Q: What surface does this minibinder cover on the Salinivibrio UPF0149 protein WN56_05530?

Target: MTDTRLPAYATTADTLRADSLAVTPAEMHGLIAGMLSGGLELEDGSWLTMLYDYTHQGMGWPTESKTLALQSYHQLKAQLTGSDLDLDIYVPDDEQSGVVARAEALVEWINAFLAGVGLIGTKGRTLSKDVTEALGDLKDVAQLGVDEDGDMQEQAELLEQVVEHVRVCSMVVHAELGARPDRDDTPKTLH

Starting binder: SRARAIIRVAEELVREARSEEAREFFERLLRIARKFPEAGKGKGVEQYARYFIELNPKFISYEEFERRAEEAERR

This is the structural model for those sequences.
Amino acid sequence: MTDTRLPAYATTADTLRADSLAVTPAEMHGLIAGMLSGGLELEDGSWLTMLYDYTHQGMGWPTESKTLALQSYHQLKAQLTGSDLDLDIYVPDDEQSGVVARAEALVEWINAFLAGVGLIGTKGRTLSKDVTEALGDLKDVAQLGVDEDGDMQEQAELLEQVVEHVRVCSMVVHAELGARPDRDDTPKTLH
Amino acid sequence: SRARAIIRVAEELVREARSEEAREFFERLLRIARKFPEAGKGKGVEQYARYFIELNPKFISYEEFERRAEEAERR
Repeated sequence: MTDTRLPAYATTADTLRADSLAVTPAEMHGLIAGMLSGGLELEDGSWLTMLYDYTHQGMGWPTESKTLALQSYHQLKAQLTGSDLDLDIYVPDDEQSGVVARAEALVEWINAFLAGVGLIGTKGRTLSKDVTEALGDLKDVAQLGVDEDGDMQEQAELLEQVVEHVRVCSMVVHAELGARPDRDDTPKTLH
Repeated sequence: SRARAIIRVAEELVREARSEEAREFFERLLRIARKFPEAGKGKGVEQYARYFIELNPKFISYEEFERRAEEAERR
């Protein structure tokens, strides 16, 4: 099996910055997760154009950063369409970068996720109570901050509970809105 | 199956609930637990149930929930 794991967060952040992209790894990964969870068709390559439009005024990404976006897309597609609850949230490790950096990246991830869902759109469908509550919880988490004057160990423990909640909410959205791998109703060649 | 047993226990807990708060808690568990198998994530139902119950274990401990799920699966 080919290893599809992403590099360390800081390595990806350095690459995006060196390529003059204004997005963080959390924003890149969250946006793609949001598009997939919002219903992006599994063989639809247009997510890359949407990424370019949203992040770079329609201009393509340089090769090294584009490779990271492709790696993110393939990892996320596998995790979201798999049979387990194994979605990873791409944020820095708190032991190396600290609780504040990890929390800030989580907020970036969530906001990008919500934007990705919005780019795909609901197509006028009424969302279930489960999805409405999951999206509401994501919005609420994105408003939270770390108490820098508080006990950092307690903040780190709380943050991990919040990260787990974000993972679950995201997968609930995908479970309802995401495309299914075993039902391809898209015309194969003529449309 | 394990996912089916977990869903059955969640259905029982909705019926047994003695407060509106408990009923709403177990109804949310049940709705979401049913959603994951429909999306191809049936192996994740147990992980989800543990996560959700542990958010507010005053309604039931996960140990008791798991015991009931094991009993239901053996039937």

A: It covers the target's G82–L85 loop, a largely nonpolar helical face bearing V168, M171, V172 and A175, and a charged patch around D130 and E133. The 75-residue binder meets them with helix 2, helix 3 and the loop between. All structures and binding changes here are computed, not measured.

Q: With the starting binder as the template, how is predicted binding affected by S19D+L55Q?

A: It isn't, really. Neither loop position 19 nor position 55 in helix 3 keeps contact with the target, before or after substitution. The template stays.

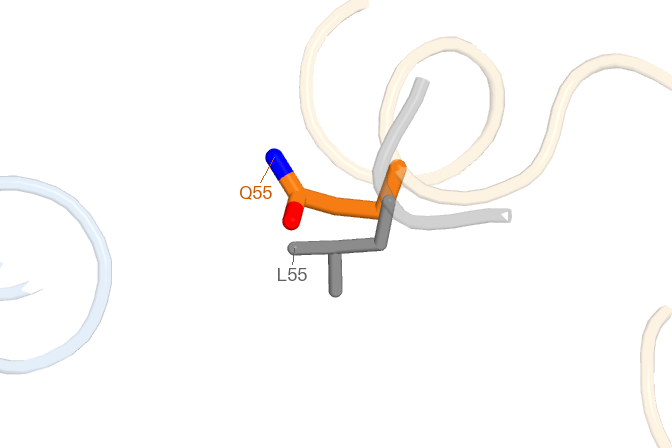
L55Q is shown with the old side chain gray and the new one orange; target residues, blue in close-ups, are too distant to appear. Only one of the repeated predictions is pictured each time, with dashes for its possible hydrogen bonds; only those that persist from model to model count as bonds in the text.

Q: Does the K35L+K43R variant weaken or strengthen the modelled association?

A: It strengthens it, and becomes the template. In helix 2, L35 gives up lysine's salt bridges to target D130 and E176 but still rests against A175. In helix 3, R43 keeps the backbone hydrogen bond to target S83, adding further hydrogen bonding there and a salt bridge to D84. Leucine may suit the nonpolar neighbour, and arginine the acidic loop, but this variant cannot separate their effects.

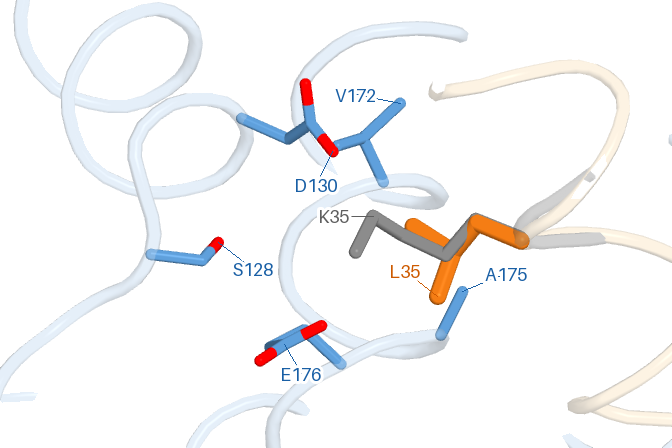
K35L is shown with target S128, D130, V172, A175 and E176.

Q: F36W: keep or toss, binding-wise?

A: Toss; predicted binding worsens greatly. F36, in helix 2, nestles among target L85, M171, V172 and A175. With tryptophan, the binder has no reliable placement, suggesting that this hydrophobic pocket cannot take the larger ring.

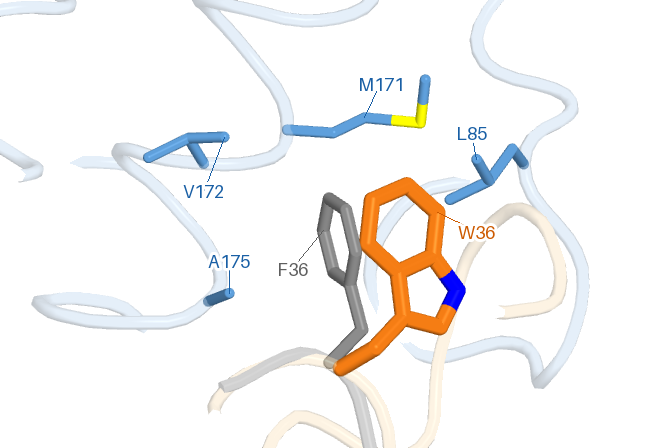
F36W is laid onto the template's pose beside target L85, M171, V172 and A175.

Q: Categorise G42T: affinity-enhancing, affinity-reducing or affinity-neutral.

A: Strongly affinity-enhancing in the prediction, so it joins the template. Position 42, at the start of helix 3, only grazes target S83 either way. Elsewhere, binder L35 gains contact with target E176 and binder K41 shifts its packing from target S83 to D84, while binder R28 loses its salt bridge to target D137. These shifts don't clearly explain the gain; replacing a flexible glycine may steady the helix.

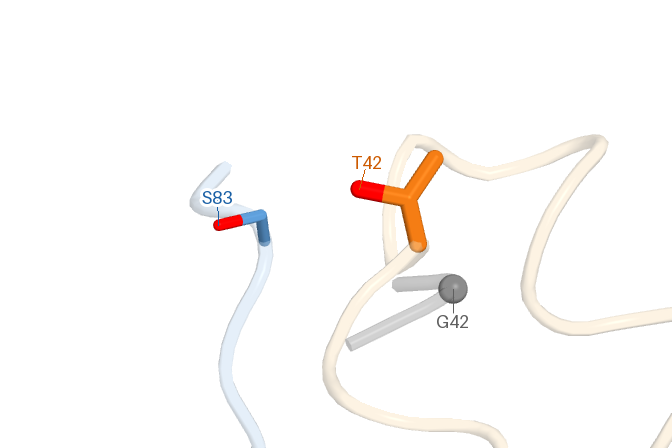
G42T is shown beside target S83.

Q: Explain what Y48L does to binding.

A: It is predicted to impair binding severely. Y48, in helix 3, lies against target V168, and the leucine variant finds no convincing bound arrangement. Leucine is hydrophobic too, so the ring's reach or flat shape probably matters.

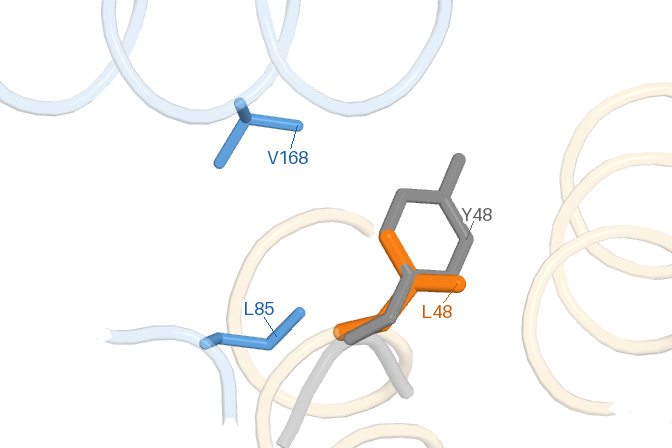
Y48L is shown with target L85 and V168.

Q: Would G40L+T42L bind more weakly than the template, or more strongly?

A: Far more weakly, the predictions say. Binder G40, in the connecting loop, skims target G82 and S83, and binder T42 skims S83. With both leucines, the docking becomes uncertain. Added bulk may crowd the junction, or the turn may need glycine, but neither substitution can be blamed alone.

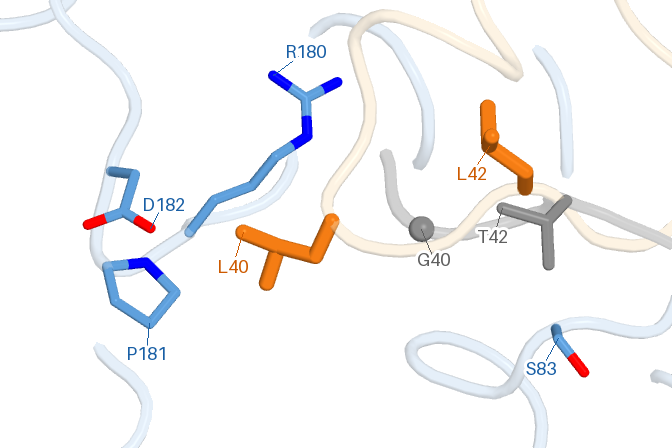
G40L+T42L is laid onto the template's pose near target S83, R180, P181 and D182.

Q: How is binding affected by A39E?

A: Very negatively, as modelled. A39, late in helix 2, sits against target A175, whereas the glutamate variant cannot be placed with confidence. A long, charged side chain probably fits poorly where a methyl group meets a nonpolar surface.

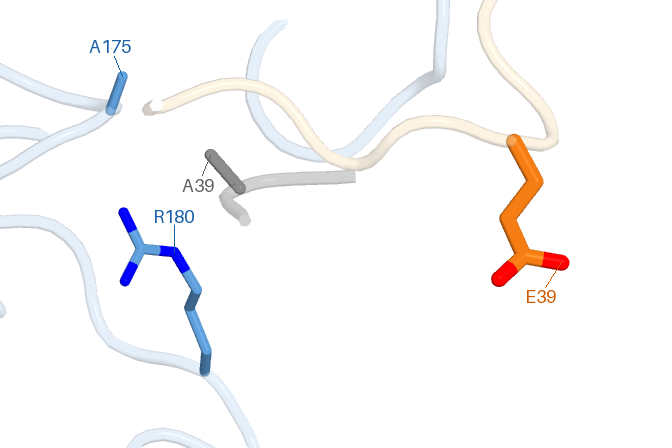
A39E is laid onto the template's pose beside target A175 and R180.

Q: Does P37Y weaken or strengthen the association?

A: It strengthens the predicted association and is carried into the template. Neither residue at this helix 2 position holds a contact with the target. Nearby, binder K41 shifts its packing from target D84 to L80, and binder T42 gains a backbone hydrogen bond to target S83. The benefit looks indirect: removing proline may let the backbone settle more favourably.

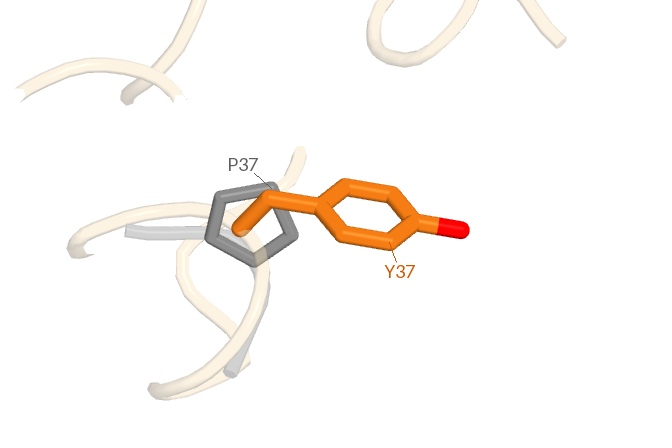
P37Y is shown with no target residue near enough to draw.

Q: Keep or toss I32S?

A: Toss; computed binding falls sharply. In the template, I32 of helix 2 leans on target D130 and V172. Serine hardly reaches D130 and loses V172, probably leaving a gap beside the hydrophobic patch.

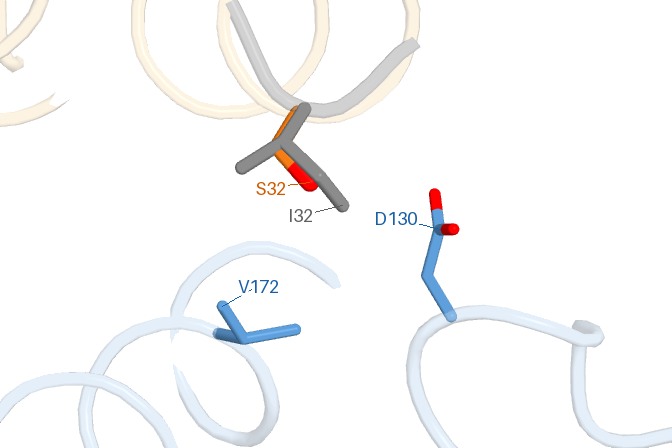
I32S is shown with target D130 and V172.

Q: Is R43E affinity-enhancing, affinity-reducing or affinity-neutral?

A: About neutral in the prediction, so R43 stays. Glutamate replaces the salt bridge to target D84 with a like charge nearby, yet keeps the packing and backbone hydrogen bond with target S83. Binder R4 and Y37 also pick up target L190, which may compensate. Tolerating a charge reversal suggests that the salt bridge is dispensable.

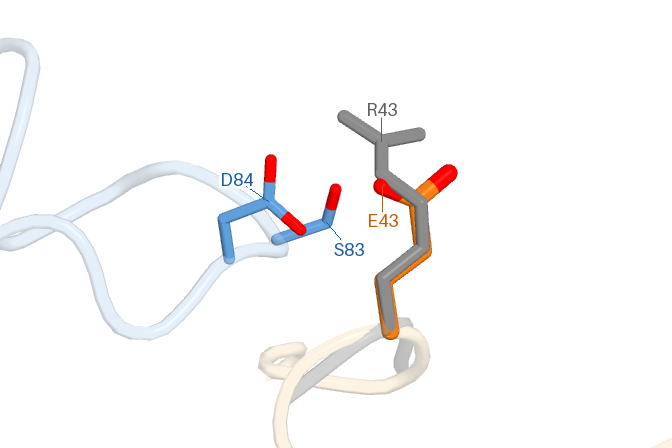
R43E is shown with target S83 and D84.

Q: What does F36V do to binding?

A: It greatly impairs modelled binding. Valine loses target L85, M171 and V172 and only brushes A175. Binder I32 also loses target V172, and binder K41 shifts from target Q79 and L80 towards H174 and A175. Taken with F36W, this suggests a pocket closely matched to phenylalanine.

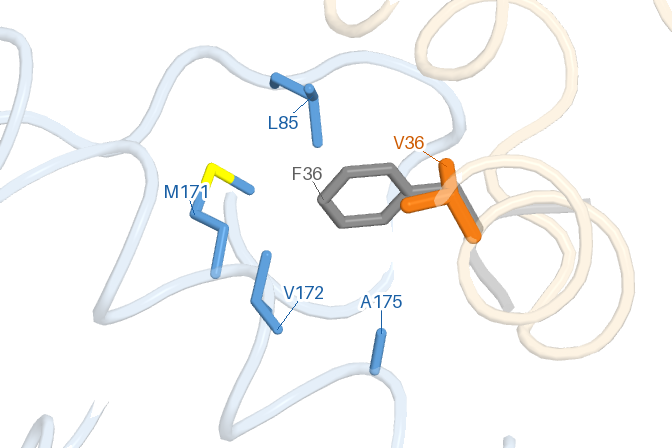
F36V is shown with target L85, M171, V172 and A175.

Q: Would I32W+K41L bind more weakly or more strongly than the template?

A: It is expected to bind much more weakly. W32 reaches further, adding target A134, V168 and C169 and a hydrogen bond to D130. In the binder's loop, however, K41 hydrogen-bonds to the backbone of target Q79, L80, G82 and D84, while L41 merely rests on target S83 and M171. Losing the amine that satisfies those carbonyls is a plausible cause, though tryptophan's bulk could also contribute.

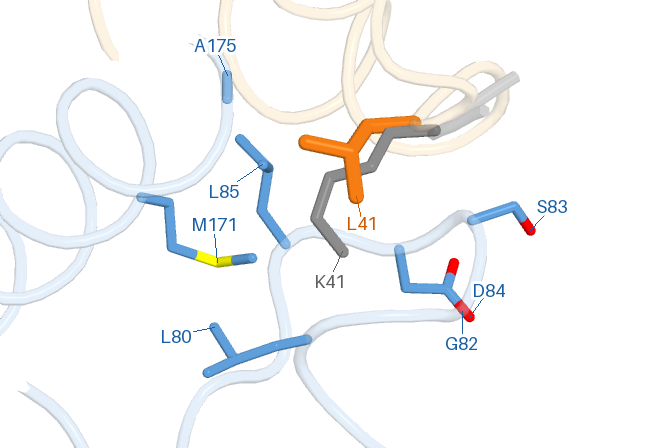
K41L is shown with target L80, G82–L85, M171 and A175.

Q: How is predicted binding affected by E38S?

A: Hardly at all, and the template keeps E38. This helix 2 position hydrogen-bonds to target R180 through its backbone, which serine does too.

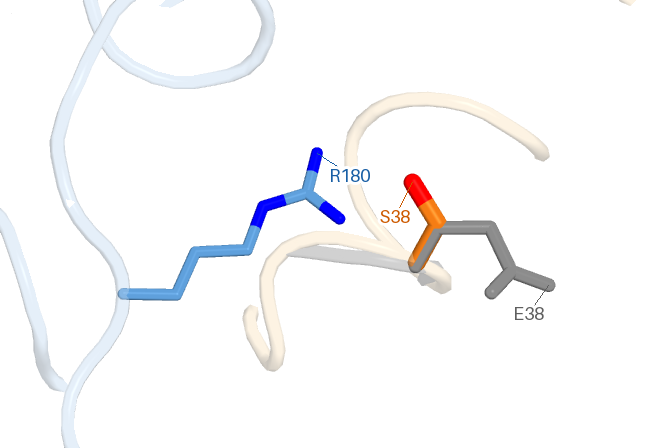
E38S is shown beside target R180.

Q: Does T42E+R43K weaken or strengthen the association?

A: Neither appreciably, as computed, so the template stands. E42 loses the backbone hydrogen bond to target S83. K43 keeps its own and still touches target S83 and D84, but without the salt bridge. This fits the idea that G42T helps by replacing glycine more than by supplying threonine.

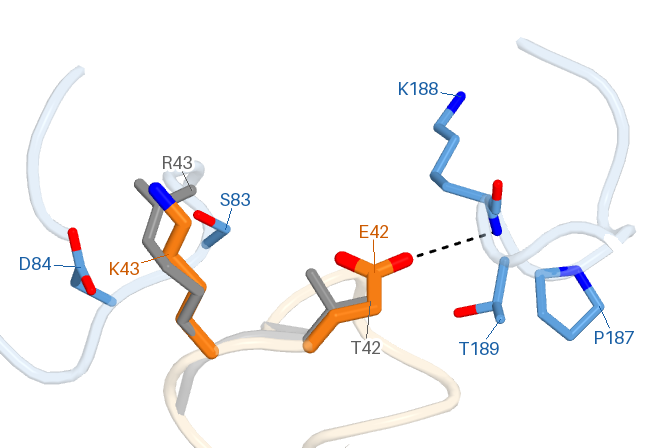
T42E+R43K is shown with target S83, D84, P187, K188 and T189.

Q: Y51H: keep or toss?

A: Toss; predicted binding is far poorer. Histidine at this helix 3 position still meets target E164 and V168 but lacks tyrosine's hydrogen bond to target H165. Binder I32 also loses target V172, and binder K41 its packing against target L80 and L85. Tyrosine's longer reach may help seat the whole binder.

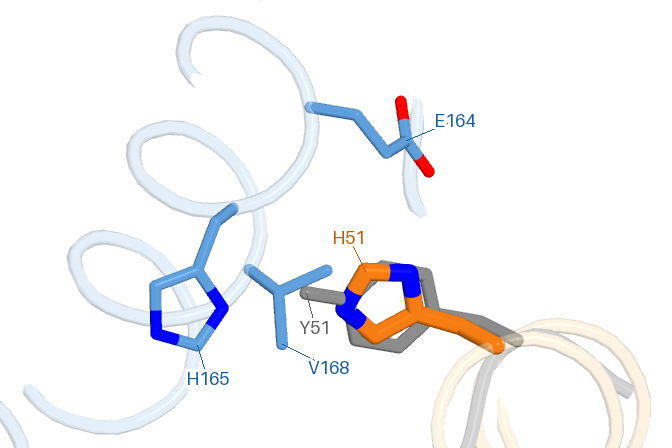
Y51H is shown with target E164, H165 and V168.

Q: How would you categorise the effect of G44N on affinity?

A: Strongly affinity-reducing, by prediction. G44, in helix 3, forms a backbone-to-backbone hydrogen bond with target S83, and no dependable complex emerges with asparagine. So close an approach probably leaves little room for a side chain.

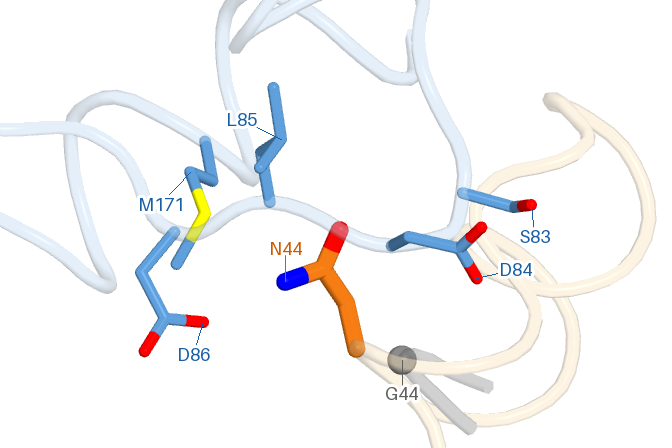
G44N is shown with target S83, D84, L85, D86 and M171.

Q: Which design comes out best overall?

A: The template carrying K35L+P37Y+G42T+K43R. It is predicted to bind far better than the starting binder, with a confidently modelled interface.

Its sequence: SRARAIIRVAEELVREARSEEAREFFERLLRIARLFYEAGKTRGVEQYARYFIELNPKFISYEEFERRAEEAERR

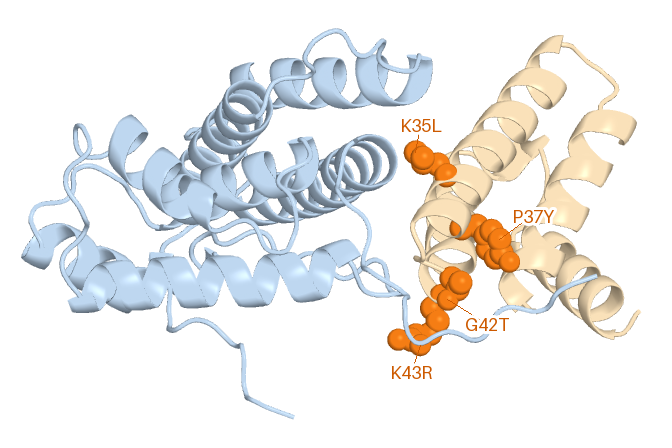
The final complex shows the target in pale blue and the binder in pale orange, with side chains that differ from the start as orange spheres.

Q: What does this target want from a binder?

A: The predictions favour a closely fitted hydrophobic centre: binder F36 among target L85, M171, V172 and A175, flanked by binder I32 and a small A39. On helix 3 they favour tyrosines at 48 and 51, both covering target V168, with Y51 hydrogen-bonding to target H165. Along the target's loop they favour backbone recognition by binder G44 and probably K41, although K41 is only replaced alongside I32.

They also favour tyrosine over proline at binder position 37 and threonine over glycine at 42, apparently for conformational reasons. Binder L35 and R43 help as a pair, while positions 38 and 43 tolerate the substitutions tried, perhaps because their backbone bonds survive.

The changes to avoid in the binder, on these predictions, are resizing F36, making position 32 small and polar, shortening the tyrosines at 48 or 51, and putting larger polar groups at 39 or 44. The paired leucines at 40 and 42 also fare poorly, as does I32W+K41L despite its broader packing at 32.